Nanobody design against a RelE/StbE toxin

The target is the RelE/StbE replicon stabilization toxin from a Candidatus Saccharibacteria bacterium: MKAKLVFTKKAQKELGRLDAQTRKRIAIKLQYYLEQEKPLEHARPLVHSSLGSFRFRVGHYRIAFDKEGSKYVVVSVIHRKNAYKK

The starting nanobody, numbered sequentially along the chain: QVQLVESGGGSVQAGGSLRLSCAASGSTLTPQNLGWFRQAPGKEREGVAALLRFLRDTYYANSVKGRFTVSLDNAKNTVYLQMNSLKPEDTALYYCAADLVVRRRLLRPETYAYWGQGTQVTVSA

Modelled complex:
Amino acid sequence: MKAKLVFTKKAQKELGRLDAQTRKRIAIKLQYYLEQEKPLEHARPLVHSSLGSFRFRVGHYRIAFDKEGSKYVVVSVIHRKNAYKK
Amino acid sequence: QVQLVESGGGSVQAGGSLRLSCAASGSTLTPQNLGWFRQAPGKEREGVAALLRFLRDTYYANSVKGRFTVSLDNAKNTVYLQMNSLKPEDTALYYCAADLVVRRRLLRPETYAYWGQGTQVTVSA
């Protein structure tokens, strides 16, 4: 089953605020993770978080997402120093 | 449910220009694959130009490279097709297409779940 990558409007807006190099690095790494046999082995589960069920790390950025069948719904893209606020 | 509305079609003399617009709405997810297709009478629908929002990569059919440019206005959620140096063989019904999933092969109509009604472009010799 191949993973399918989709984005919420919030996540796309957050991604769009990044410079082009950072956006490409995130894109390449997400595609790499999702092409693996077991993509969730590259993710950290998030317990009791409104930011999503899982998190990938790409450099200084944290990519939160929910899994809906074969779809990985990216719900936020934030810098790690902002991931622990509130 | 993505809803797509095209505009900007019309008649033009060969060598002229037109700009097509396609406004997308109706989904809480952001369309990632955005494409322009065309169908002339008696021919199959063919990919013309496409954009992958995620990477901001663009793709063109060989027949339109250098003449057509696809672009995206994120604020208006609107994709454009700038068509320059138009030829009579560009005459067709032009469709906007979208898909929510990041996919390869963006000039293939099978990769798109949502389609507009089409806008006619007619290029006179």

Every structure and binding effect described here is predicted by computation rather than measured.

Round 1. R56F in CDR2 leaves predicted binding essentially unchanged. The starting nanobody cannot be placed reliably on the target, so the arginine has no known contacts, and the phenylalanine only grazes target R23. The starting sequence remains the template, the best design so far and the basis for the next change.

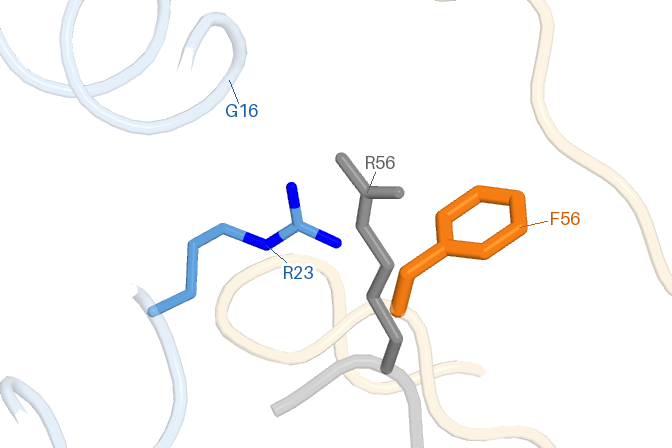
R56F near target G16 and R23, with the old side chain in gray, the new one in orange and target residues in blue. These views use one predicted model apiece and draw its polar contacts as dashes; the description keeps to bonds found in a majority of the models.

Round 2. L29F + Q32F + F54T + R56A is predicted to diminish binding. The changes add aromatic bulk to CDR1 and shorten side chains in CDR2. Neither template nor variant docks convincingly, so contacts cannot explain the loss, and the set is dropped.

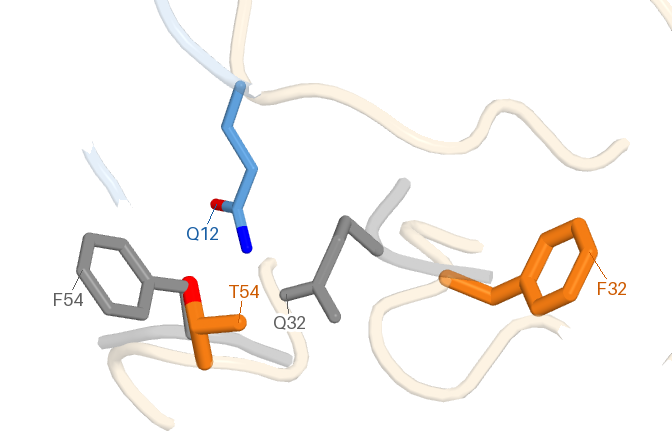
F54T and Q32F near target Q12, with the old binder laid onto the new pose.

Round 3. L55I makes no appreciable difference to predicted binding. It moves a branch point in a hydrophobic CDR2 side chain, and the binder's position is as uncertain as before. L55 stays.

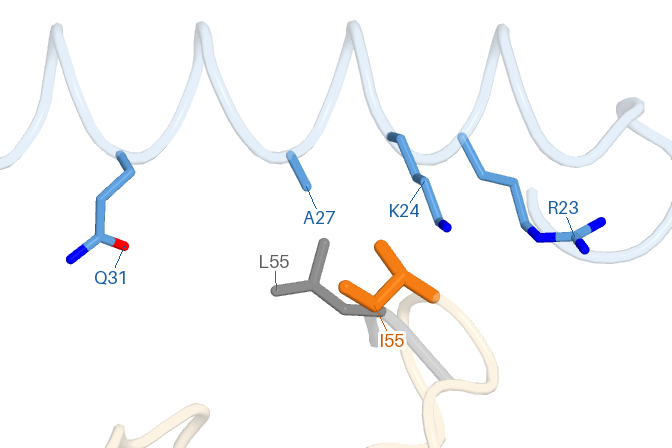
L55I with target R23, K24, A27 and Q31.

Round 4. With T28N + F54K + V102A + R103H, predicted binding is reduced. All three CDRs are altered, with hydrophobic surface removed at binder positions 54 and 102. There is still no trustworthy complex to show which change matters, and none is kept.

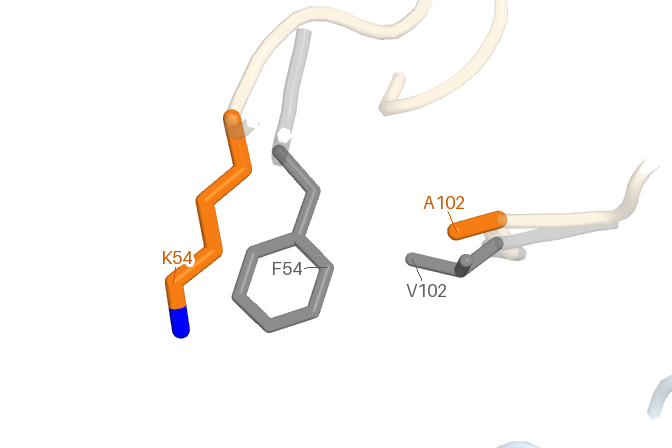
F54K and V102A, with the old binder laid onto the new pose and no target residue close enough to draw.

Round 5. R103K in CDR3 has a neutral effect on predicted binding. Lysine preserves the positive charge, but the placement is unresolved with either residue, so this says little about what the position needs. The template keeps R103.

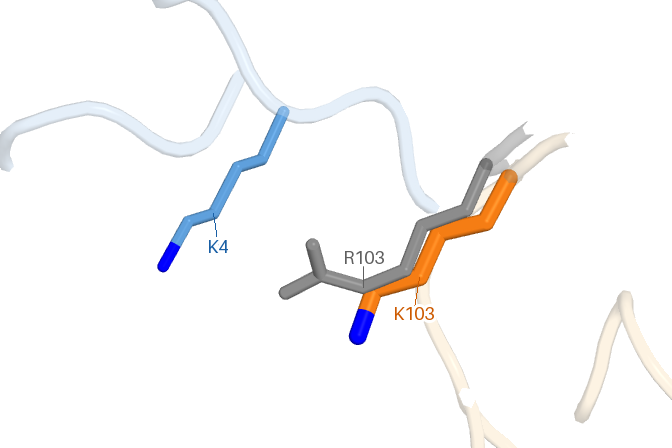
R103K beside target K4.

Round 6. V101A is predicted to stabilize the complex. The binder now adopts a credible pose, with A101 of CDR3 resting against K4 on a target strand. A smaller side chain may let the loop lie closer to that strand, although there is no dependable valine structure for comparison. This variant becomes the template.

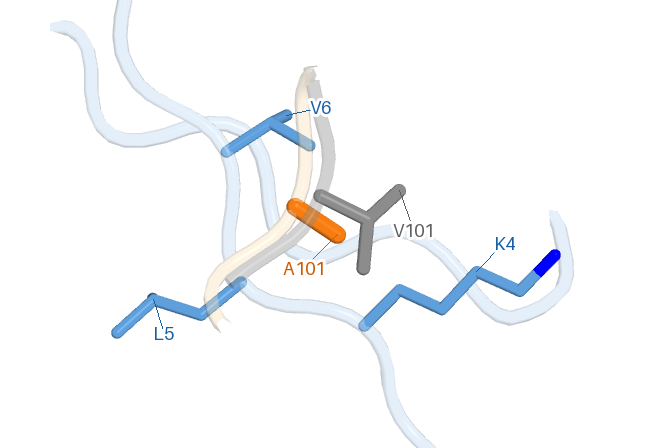
V101A with target K4, L5 and V6.

Round 7. The modelled interface improves with F54L. The phenylalanine in CDR2 contacts a hydrophobic patch formed by target F7, L15, I26 and A27, whereas leucine touches only F7 and A27. Since the residue with less contact does better, the likely explanation is fit: leucine stays nonpolar and may be easier to seat between strand and helix than a rigid ring. L54 is carried forward.

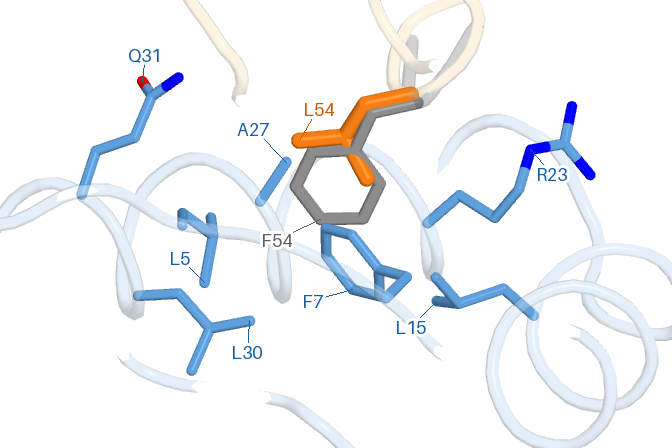
F54L among target L5, F7, L15, R23, A27, L30 and Q31.

Round 8. L55E is predicted to destabilize the complex severely. The template's L55 lies against K24 and A27 on a target helix, and with glutamate the binder no longer settles reliably. Target K24 might look like a salt-bridge partner, but this spot probably presents the lysine's hydrocarbon stem and the alanine's methyl group, poor surroundings for a carboxylate. The change is discarded.

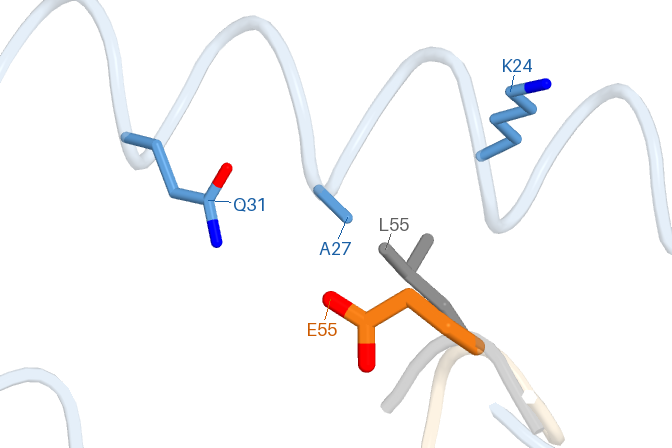
L55E near target K24, A27 and Q31, with the variant laid onto the earlier design's pose.

Round 9. T30M + R53N + L55A + R56M is predicted to boost binding greatly. In CDR1, M30 retains the backbone hydrogen bond to target F7 and the contact with Q12, and also reaches K9. Where R53 simply leans on target Q12, N53 adds hydrogen bonds to Q12 and R23, some involving backbone atoms. A55 keeps target K24 but gives up A27, and neutral M56 replaces an arginine lying close to the equally positive target R23.

Elsewhere, binder L54 gains a backbone hydrogen bond to target R23 and contact with Q31, and binder D57 forms a salt bridge with target K24. Binder T28 loses its backbone bond to target K9. Better hydrogen bonding and less charge repulsion plausibly contribute, but this round cannot apportion the credit. The whole set enters the template.

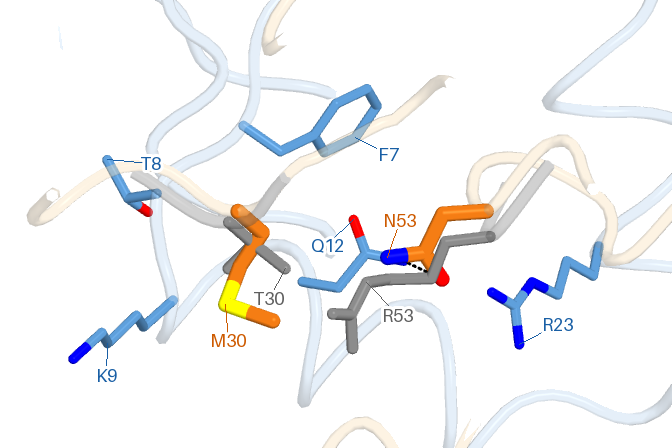
T30M and R53N with target F7, T8, K9, Q12 and R23.

Round 10. Predicted binding is sharply reduced by R103I. The arginine sits near target K4, so removing its charge might be expected to help, while the isoleucine makes no consistent target contact. The contacts do not explain the loss. A β-branched residue may disturb the shape of CDR3, or the arginine may support the loop. R103 is retained.

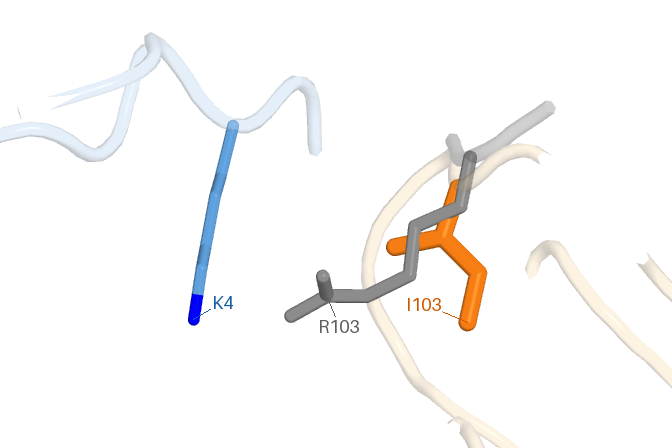
R103I beside target K4.

Round 11. The modelled interface deteriorates markedly with M56R + D57L + V102I + R103F. R56 loses methionine's slight touch on target R23, and L57 trades the K24 salt bridge for nonpolar contact with target K24 and I28. I102 keeps valine's backbone bond and contact with target L5, but exchanges Q31 for F7, L30 and L34. F103 lies against target K4.

The pose also shifts. Binder L54 reaches target L15 and binder D99 pairs with target K4, but binder L29 moves from V6 and T8 to K9, and binder M30 loses its backbone bond to F7. The added hydrophobic contact apparently cannot make up for displacing CDR1, and the template stands.

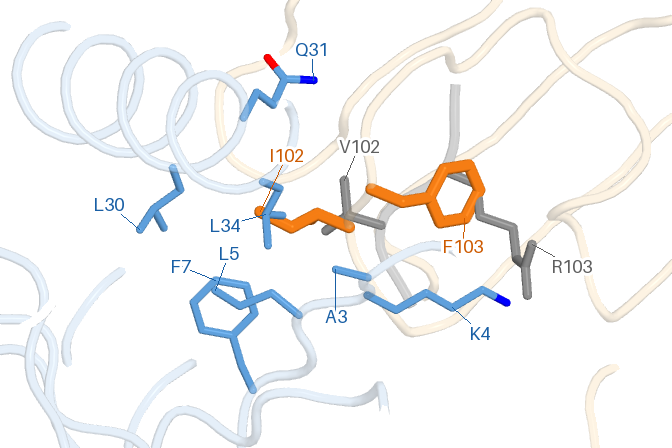
V102I and R103F with target A3, K4, L5, F7, L30, Q31 and L34.

Round 12. L54D is predicted to diminish binding drastically. Leucine sits against target F7, A27 and Q31 and has a backbone hydrogen bond to R23, while the aspartate variant has no dependable placement. Burying a charge in this largely nonpolar site is the probable cost, so L54 stays.

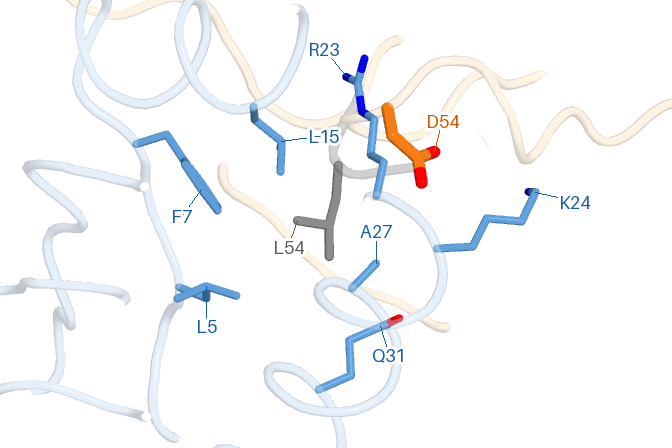
L54D near target L5, F7, L15, R23, K24, A27 and Q31, with the variant laid onto the earlier design's pose.

Round 13. Predicted binding is about unchanged by the reversion M30T. Threonine preserves the backbone bond to target F7 and the contact with Q12, but does not reach K9. Binder N53 also loses its packing against target Q12, and the salt bridge from binder D57 to target K24 disappears. Neither methionine nor that bridge seems essential, which points to the CDR2 changes as the source of the gain in round 9. The template keeps M30.

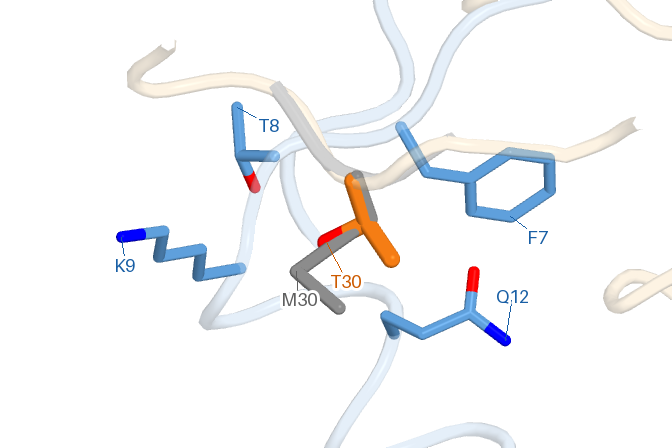
M30T with target F7, T8, K9 and Q12.

Round 14. M30T + A55L + R104K + R105G is predicted to destabilize the complex. T30 again lets go of target K9, and L55 regains A27. K104 only brushes target E35, where arginine forms a salt bridge, and binder position 105 has no persistent target contact with either residue. Binder N53 loses its packing and backbone bond with target Q12, and binder L54 leaves Q31. As M30T alone is neutral, the lost bridge, crowding in CDR2 or a looser CDR3 could be responsible. The set is not adopted.

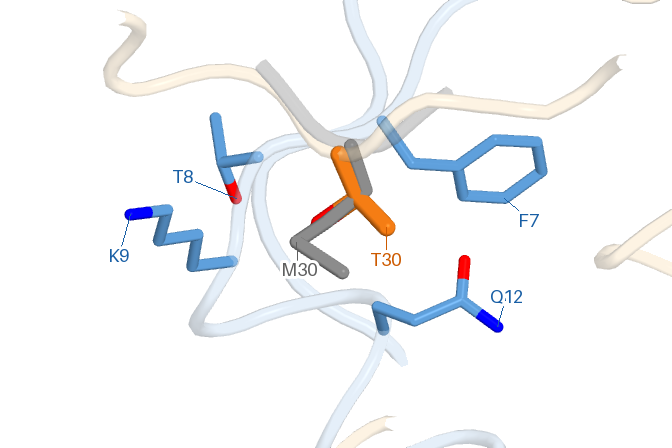
M30T in this variant, with target F7, T8, K9 and Q12.

Round 15. With L29M + M30S + N53L + L54M, predicted binding is greatly reduced. M29 swaps target V6 for F7 while keeping T8, S30 preserves methionine's contacts, and binder S27 gains a backbone bond to target K9. M54 adds target L5 but lacks the backbone bond to R23. L53 still touches target Q12, yet makes none of asparagine's hydrogen bonds. Losing the polar network of CDR2 is a plausible cause, though it is not tested alone. The template is kept.

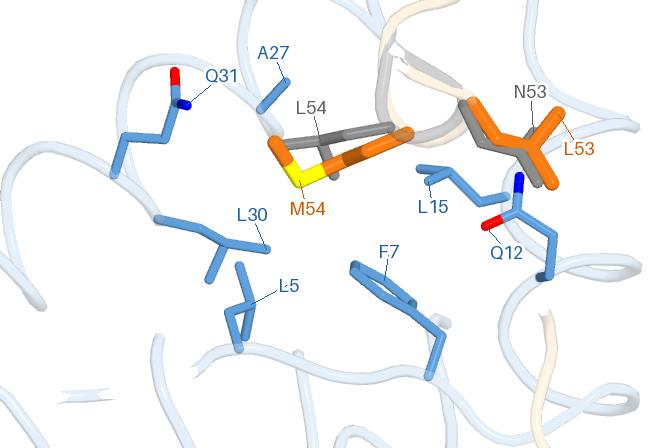
L54M and N53L with target L5, F7, Q12, L15, A27, L30 and Q31.

Round 16. L29M + L52I + N53R + V102T is predicted to destabilize the complex substantially. In the template, L29 covers target V6 and T8, L52 skims Q31, N53 bonds to Q12 and R23, and V102 touches L5 and Q31 while pairing its backbone with L5. The variant disturbs all three loops and yields no reliable complex, so no single change can be blamed. None is carried forward.

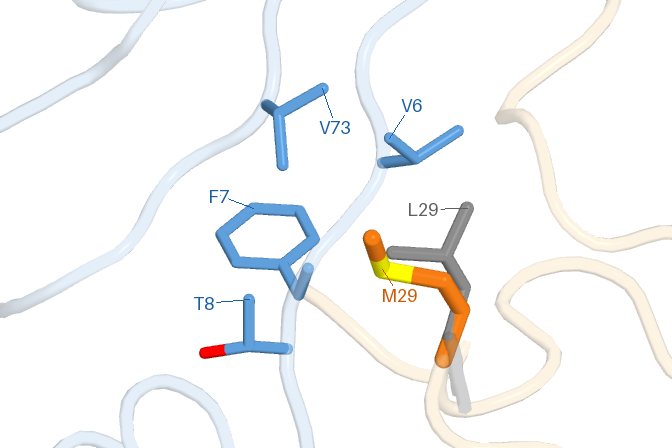
L29M with target V6, F7, T8 and V73.

Round 17. The modelled interface deteriorates strongly with L29Y + M30T + N53R + D57E. Y29 extends leucine's footprint to target F7 and V73, and T30 loses K9, which gains a backbone bond from binder S27. R53 keeps the backbone bond to target R23 but only leans on Q12, without hydrogen bonding to it. E57 scarcely reaches target K24, and binder L54 loses Q31. Round 13 tolerates T30 and the missing K24 bridge, so positions 29 and 53 are the likelier causes. The template stands.

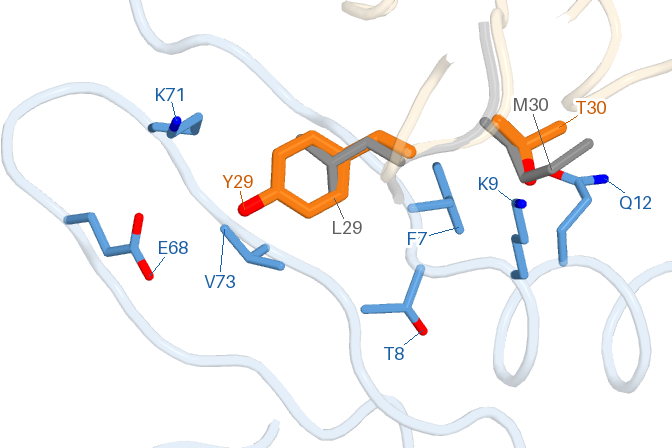
L29Y and M30T with target F7, T8, K9, Q12, E68, K71 and V73.

Round 18. L100I leaves predicted binding much the same. Leucine in CDR3 makes only glancing contact with target L5 and V6, while isoleucine sits more firmly against V6. The closer contact brings no clear gain, and L100 stays.

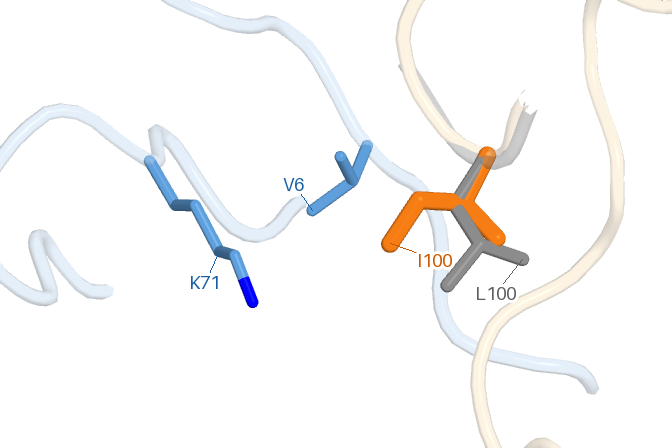
L100I with target V6 and K71.

The best design overall is the template from round 9, which carries T30M + R53N + F54L + L55A + R56M + V101A. Its interface is modelled with confidence, and its predicted binding is greatly improved over the start.

Its sequence is: QVQLVESGGGSVQAGGSLRLSCAASGSTLMPQNLGWFRQAPGKEREGVAALLNLAMDTYYANSVKGRFTVSLDNAKNTVYLQMNSLKPEDTALYYCAADLAVRRRLLRPETYAYWGQGTQVTVSA

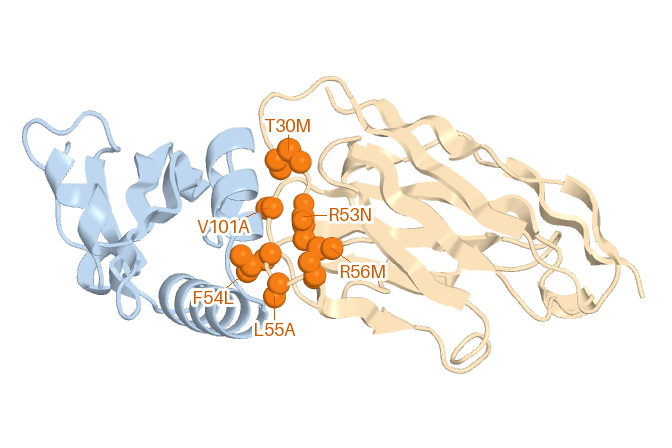
The final complex, with the target in pale blue, the binder in pale orange and the side chains that differ from the start as orange spheres.

The predictions favor a binder that pairs with the target's N-terminal strand and covers the neighboring helices. Backbone hydrogen bonds run from binder V102 to target L5 and from binder position 30 to target F7, with methionine or threonine serving at 30. Binder L29 covers target V6 and T8, and binder Q32 touches F7 and hydrogen bonds to Q12. In CDR3, alanine is preferred to valine at 101. Arginine is worth keeping at 103 despite the nearby target K4, and probably at 104, opposite target E35.

In CDR2, the predictions favor leucine at 54, against target F7, A27 and Q31, with uncharged residues at 55 and 56. Asparagine at 53 supplies hydrogen bonds to target Q12 and R23. Every later variant replacing it or L29 is predicted to bind much less well, although each carries other changes too. The salt bridge from binder D57 to target K24 appears dispensable. The changes to avoid are acidic residues at 54 or 55, isoleucine at 103, and added bulk that gains hydrophobic contact at the cost of the hydrogen bonds to the target's strand or to Q12.